# Mutations in a minibinder against a TetR family regulator

The target is a TetR family transcriptional regulator C-terminal domain-containing protein from Mycobacteriaceae.

Target sequence: MHHADSWAGLKRWSEQVVESHRVLDGPFACPLGSMAAELKNDPAYLPHLDAAFRRWEEPLARGLEVMRERGQLTRQSDPDRLAQSIVAAVQGGLMMAQIHDDGTVFEDAVENALLSLRRRATPRRRTVAAKS

Starting binder, the first template: MEEEELEKAGREFVKFLRKAAYSSPNGSLSKDEIVELLRNFAKQSGDVFSDYIKDLDEKEQLILTLEFIIEGADDIF

Backbone model:
């Protein structure tokens, strides 16, 4: 189990997500997302789909919770909702990459989800980043 | 069928399902394709797994597939 429990860990997690969905010479694909698209309108499947996506969200939420406990996210941050938002961005990015036949759509969606998460960051002590 | 053997079959089916999705022109699979893949996988996996799924209807087979995905969610999709 890989906890994405730091900013560097989240970046590595995002790179793994992109690579794990890569298909040869085409857009990215996800069997769970494909099943959700087919099944979501039948109430009999919704509890099972909900459980499947929660399993995806849980490791991410746990890592974000650790980050909040370490003071890397604000105390008001909600790790469960943040993880849910990130997975939503991944699924939307996969869908739109398939529709546009353009894998950069997915890559950008994942990157932007992490950038949006930065709004929940606590101010960190200054480093020598200003010497760039 | 023992729970451990079922879990192992499920993990192998999820790998098979991912490969099939990757080979699809659209990167996606319909309900009918998923059910056919499960049934074909079961035939290749022997009589025990075949017997396990043969009494399941289409909806139950799709639910089983989701349960396999849940149990194999070690990786980010």
């Amino acid at each position: 189990m890989h906890h994405a429990d730091s900013w560097a860990g989240l970046k590595r997690w995002s790179e793994q997500v992109v690579e794990s969905h890569r298909v040869l010479d085409g857009p990215f694909a996800c069997p769970l997302g494909s099943m959700a698209a087919e099944l979501k309108n039948d109430p009999a499947y919704l509890p099972h789909l909900d459980a499947a996506f929660r399993r995806w969200e849980e490791p991410l939420a746990r890592g974000l919770e650790v980050m909040r406990e370490r003071g890397q996210l604000t105390r008001q941050s909600d790790p469960d909702r943040l993880a849910q938002s990130i997975v939503a961005a991944v699924q939307g990015g996969l869908m739109m990459a398939q529709i546009h036949d353009d894998g950069t759509v997915f890559e950008d969606a994942v990157e932007n989800a992490l950038l949006s998460l930065r709004r929940r960051a606590t101010p960190r002590r200054r480093t020598v980043a200003a010497k760039s | 069928m023992e729970e451990e053997e079922l879990e192992k079959a499920g993990r192998e089916f999820v790998k098979f399902l991912r490969k099939a999705a990757y080979s699809s022109p659209n990167g996606s699979l319909s309900k009918d394709e998923i059910v056919e893949l499960l049934r074909n996988f079961a035939k290749q996996s022997g009589d025990v797994f075949s017997d396990y799924i043969k009494d399941l209807d289409e909806k139950e087979q799709l639910i089983l597939t989701l349960e396999f995905i849940i149990e194999g969610a070690d990786d980010i999709f």

All structures and binding outcomes described here come from computation, not measurement.

1. The binder mutations R18E, S28L, S30D and I34M together give a predicted loss, and the template stands. In helix 1, R18 lies against target P31 and hydrogen-bonds to the backbone of target S20, whereas glutamate holds no stable contact. Loop residue L28 reaches target Q98, while positions 30 and 34 keep their partners. Losing the arginine may contribute, but its effect is not isolated.

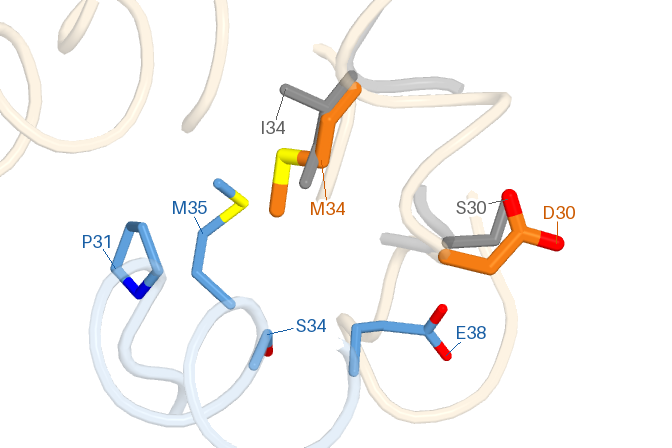
I34M and S30D, with old side chains in gray, new ones in orange, and target P31, S34, M35 and E38 in blue. Dashes in these pictures mark polar contacts in a single prediction; the discussion ignores those that don't recur across predictions.

2. F77M, at the binder's C-terminus, leaves predicted binding about the same and is not kept. Methionine retains target W56 but exchanges target H21 and C30 for M1 and W13. The flexible side chain seems to find a comparable resting place.

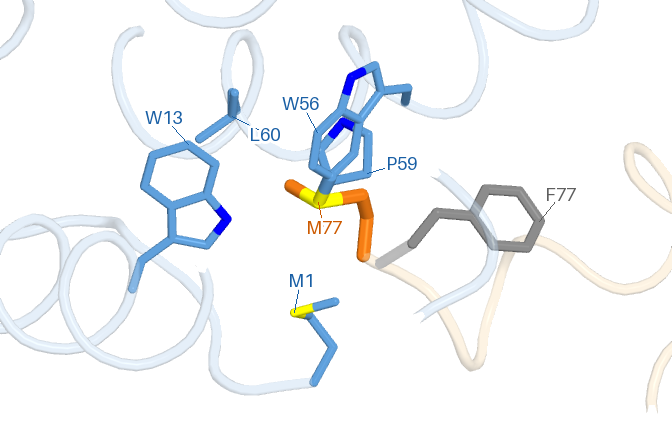
F77M near target M1, W13 and W56, with the old binder laid onto the new pose.

3. A21Y in helix 1 is computed to be favorable and becomes the template. Alanine only grazes target A29 and P31, while tyrosine rests against target P31 and S34. Binder Y22 also gains a hydrogen bond to the backbone of target A29. Aromatic rings pair well with proline, which may outweigh the hydrogen bonds lost at binder K31 and I76.

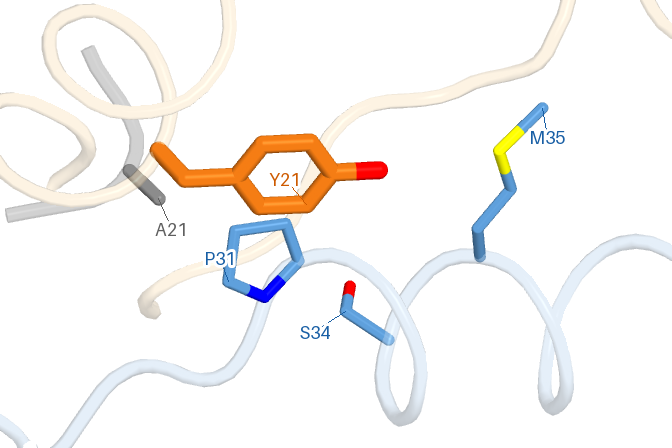
A21Y beside target P31, S34 and M35.

4. With I69F in helix 4, the variant ranks level with the template, which is retained. Isoleucine contacts target L32 and W56, and phenylalanine meets target P31 and M35 instead, apparently an even exchange of nonpolar surfaces.

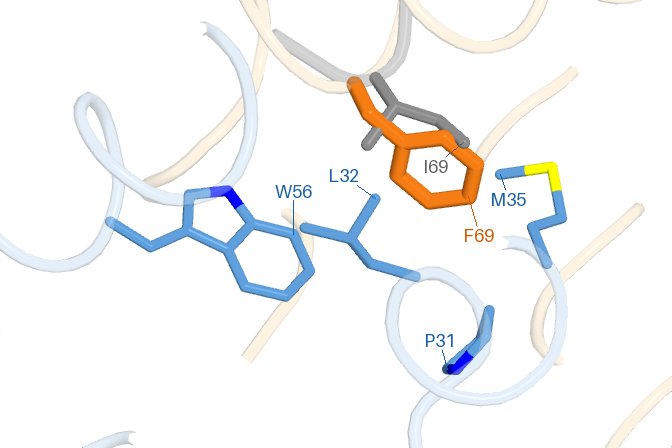
I69F among target P31, L32, M35 and W56.

5. R18N is computed to be neutral and is not adopted. Asparagine gives up most of the arginine's contact with target P31, but new contacts elsewhere, including a hydrogen bond from the binder's K31 backbone to target E38, may compensate. Arginine thus appears dispensable in this template.

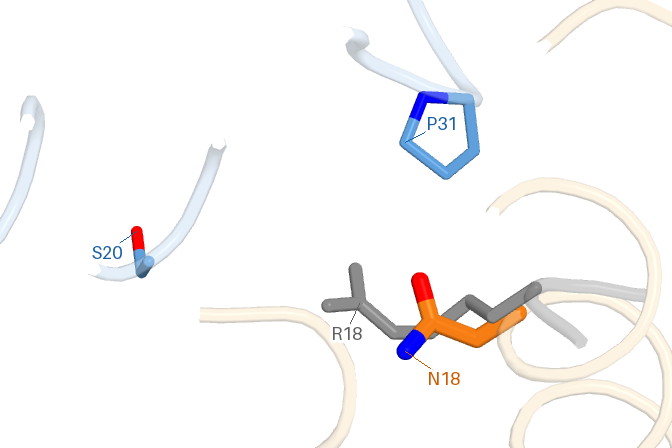
R18N with target S20 and P31.

6. Combining Y21I and L66Y produces a large predicted loss, and both are discarded. The variant cannot be placed reliably on the target, so its contacts are unknown. It removes the ring beside target P31 and enlarges the helix 4 leucine that sits among target M35, H48 and L49. Either could be responsible.

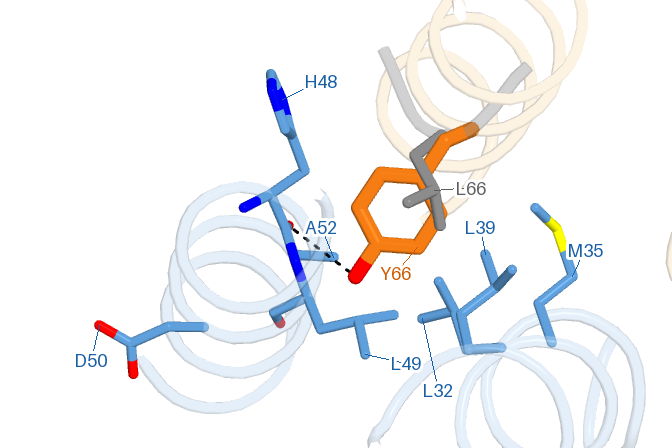
L66Y with target M35, L39, H48 and L49.

7. The variant carrying L29Q, K59Y, I63M and F77L ranks far worse and is dropped. In helix 4, K59 forms a salt bridge with target D42, which tyrosine forfeits while hydrogen-bonding to target H48. Binder L66 loses its own contact with that histidine. The other mutated positions keep their partners, so position 59 is a plausible but unproven cause.

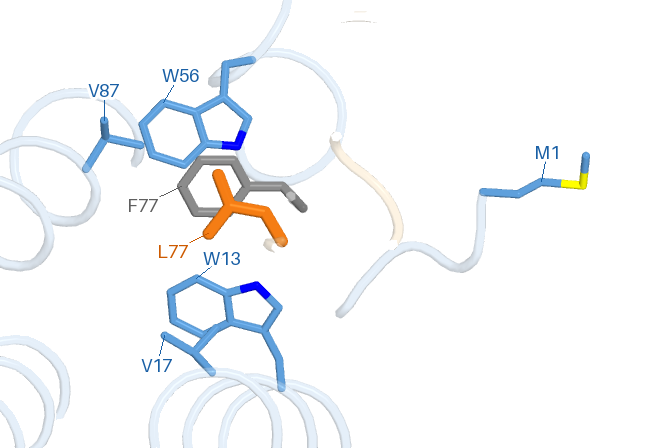
F77L near target W13, V17 and W56.

8. S24A with F77L brings a predicted gain, and both enter the template. Loop position 24 loses a faint contact with target P27, and leucine leans on target W56 as phenylalanine does. These contacts do not explain the gain, although the result suggests that F77L is not the main problem in variant 7.

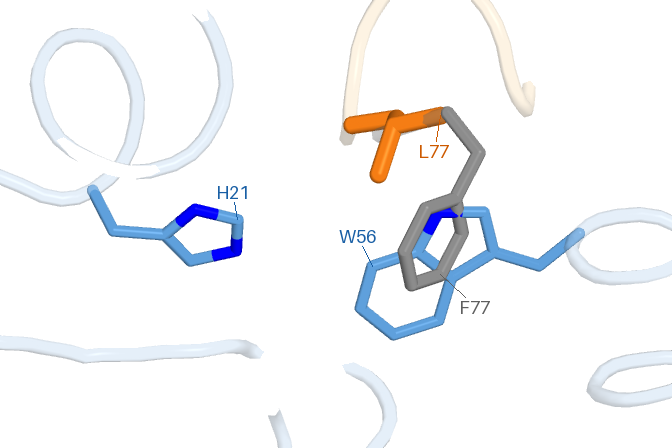
F77L with target H21 and W56, the old binder superimposed on the new pose.

9. Predicted binding is stronger with S30T, K31R, I70K and A73G, all of which are carried forward. In helix 2, K31 contacts only target L39, while arginine adds a salt bridge to target E38 and a hydrogen bond to its backbone. K70 preserves the isoleucine's contacts with target A51, A52 and R55, G73 loses the alanine's contact with R55, and T30 remains peripheral. The new charge pair is the likeliest contributor, though it is not tested alone.

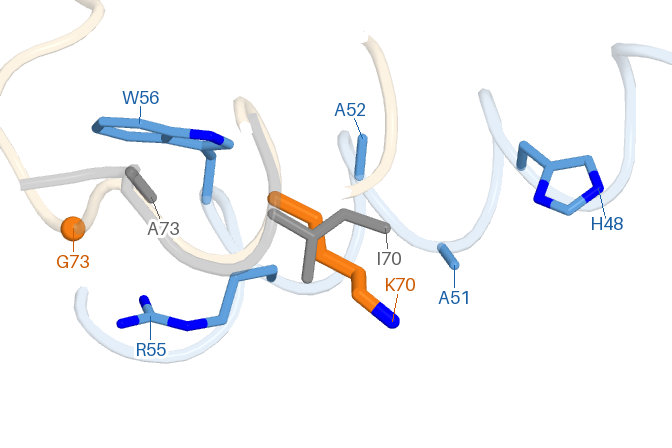
I70K and A73G alongside target A51, A52, R55 and W56.

10. Y22I and L66A together are computed to be highly unfavorable and are rejected. No dependable binding pose emerges. In the template, Y22 covers target L24 and A29, and L66 occupies the space by target M35 and L49. Smaller side chains probably leave these nonpolar patches poorly covered.

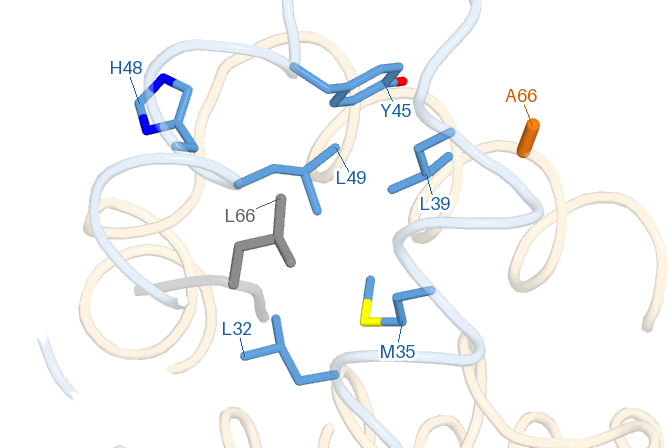
L66A near target M35, H48 and L49, with the variant laid onto the earlier design's pose.

11. The variant with L17F, L66W, I69V and I76P is expected to be a much weaker binder, so the template is unchanged. Its placement is again uncertain. Binder L17 and I76 make only marginal contacts in the template, whereas L66 and I69 engage the target's hydrophobic surface around M35 and L32. Crowding by tryptophan is one possible explanation.

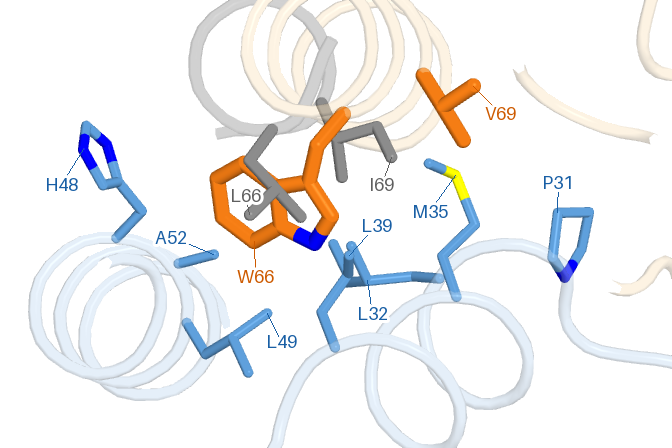
L66W and I69V with target L32, M35, H48 and L49.

12. A predicted loss follows from L17A, Y22F, K70R and L77Y, and none is kept. All four positions retain their target partners, and Y77 even adds target V90, so the contacts offer no clear explanation. Shortening L17 might loosen the binder's own fold.

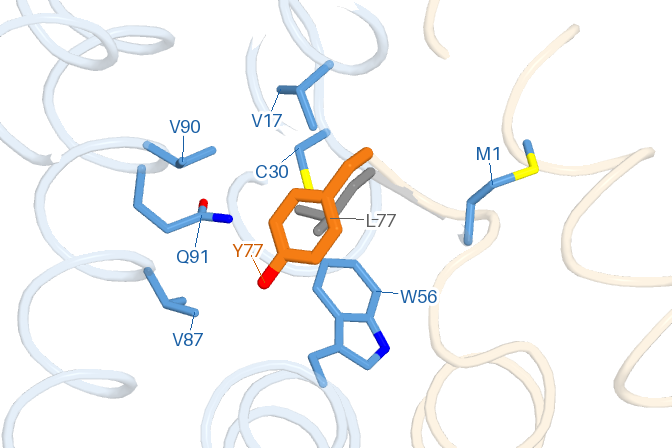
L77Y near target W56, V87 and V90.

13. K70W, D74M, D75G and I76V make predicted binding much weaker and are set aside. W70 keeps the lysine's partners, and its backbone hydrogen-bonds to target R55. In the binder's tail, M74 trades the aspartate's hydrogen bond to the target M1 backbone for contact with target W56, G75 stays marginal, and V76 has no lasting contact. The added hydrophobic bulk apparently fails to compensate for the altered tail.

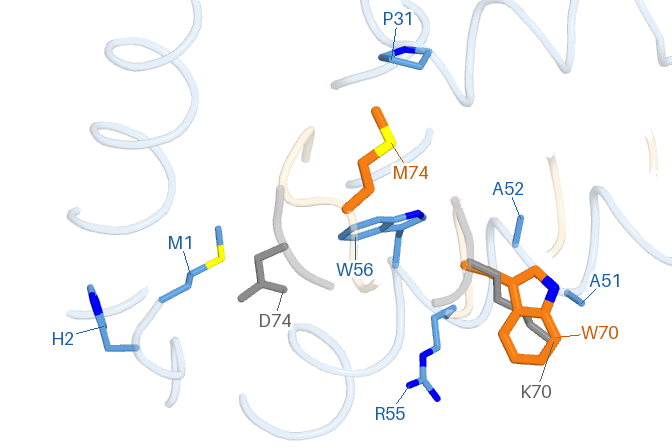
K70W and D74M with target M1, A52, R55 and W56.

14. L29F makes no appreciable difference to predicted binding, and the template keeps leucine. This loop residue only brushes target E38, and phenylalanine adds an equally light touch on target S34. The side chain probably lies too far out for its size to matter.

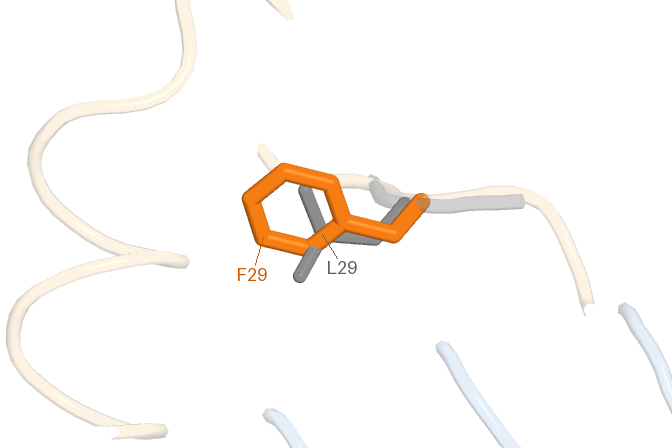
L29F, with no target residue near enough to be drawn.

15. On its own, L66Y ranks far worse and is rejected. Leucine fits against target M35, H48 and L49, but with tyrosine the binder has no reliable pose. This mutation is therefore sufficient for a loss like that of variant 6. The site probably cannot accommodate a larger, rigid ring with a polar tip.

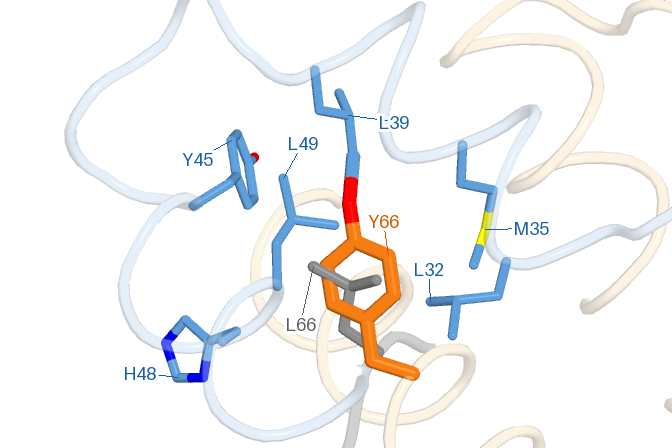
L66Y among target M35, Y45, H48 and L49.

16. The pair K59N and D74P is computed to be unfavorable and is not retained. Asparagine hydrogen-bonds to target Y45 but loses the salt bridge with target D42. Proline meets target W56 at the cost of the hydrogen bond to target M1. The loss of either original interaction could matter, consistent with variants 7 and 13.

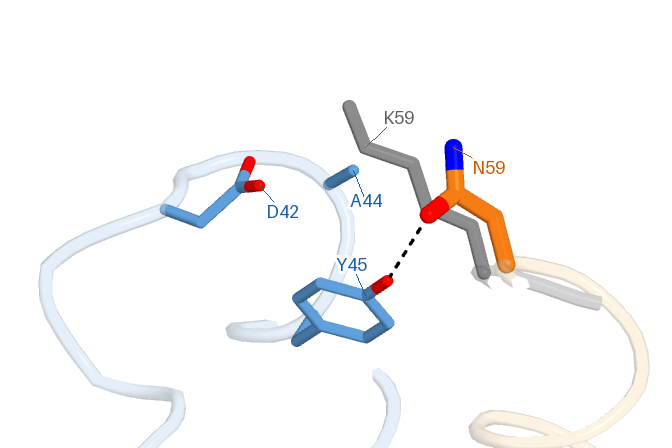
K59N beside target D42, A44 and Y45.

17. R31A, K59A, I63M and I69W cause a large predicted loss, leaving the template in place. The modelled complex is too uncertain to assign contacts. The alanines cannot form the salt bridges to target E38 and D42, and tryptophan may be too bulky beside target L32, but these effects cannot be separated.

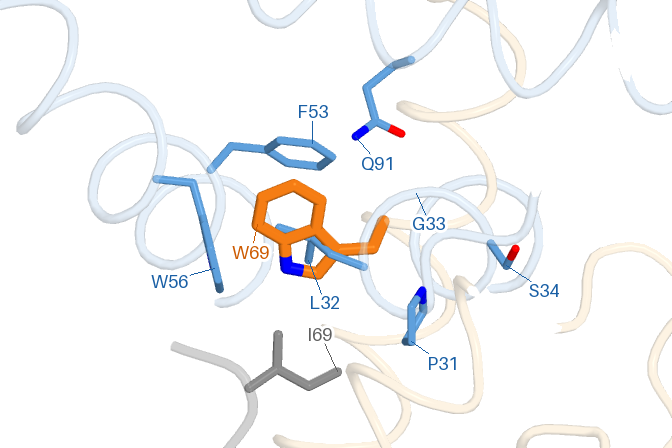
I69W near target P31, L32 and W56, with the variant superimposed on the earlier design's pose.

18. With Y22S, R31E, L66M and I76Q, predicted binding is far weaker, and the variant is dropped. Serine loses the ring's contacts with target L24 and A29. Glutamate keeps target L39 but loses target E38, which it may repel. M66 retains the leucine's partners and the Q76 backbone gains a hydrogen bond to target S20, so positions 22 and 31 are the likelier causes.

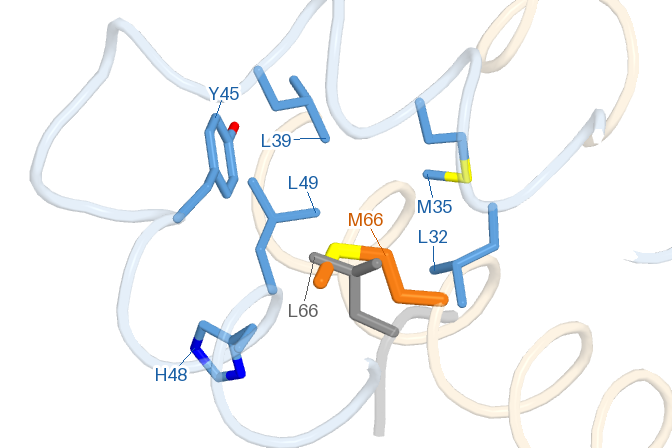
L66M with target M35, H48 and L49.

The best design overall is variant 9, which ranks far better than the start and has a confidently predicted interface. It carries A21Y, S24A, S30T, K31R, I70K, A73G and F77L.

Final sequence: MEEEELEKAGREFVKFLRKAYYSAPNGSLTRDEIVELLRNFAKQSGDVFSDYIKDLDEKEQLILTLEFIKEGGDDIL

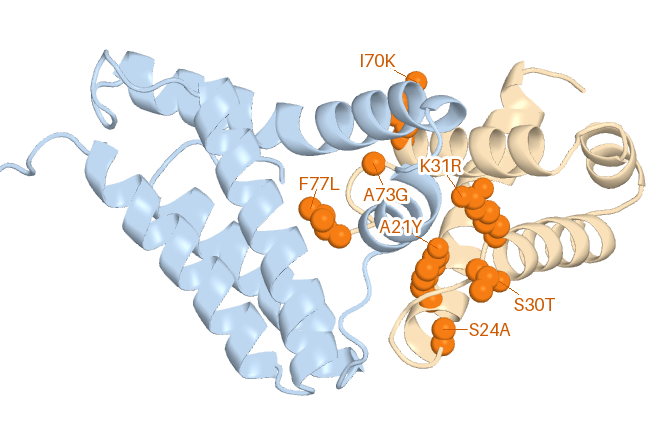
The final complex, with the target in pale blue, the binder in pale orange and side chains that differ from the start as orange spheres.

The predictions favor a binder whose helix 4 lays aliphatic side chains (L62, I63, L66 and I69) over target L32, M35, Y45, H48 and L49. Leucine is the preferred residue at binder position 66: tyrosine alone gives a large predicted loss, and alanine, tryptophan and methionine each appear only in combinations that rank far worse. On helix 1, the predictions favor tyrosine at position 21 against target P31 and S34, the only gain traced to a single mutation, and probably an aromatic ring at 22 over target L24 and A29.

Around this nonpolar center, they favor positive charges, with binder R31 facing target E38 and binder K59 facing target D42, although this evidence comes from combined mutations. Binder positions 18, 29, 69 and 77 each tolerate a substitution with no predicted benefit. The changes to avoid are resizing L66, removing the helix 1 rings, neutralizing or reversing the paired charges, and trading binder D74 for a nonpolar residue, all of which accompany weaker predicted binding.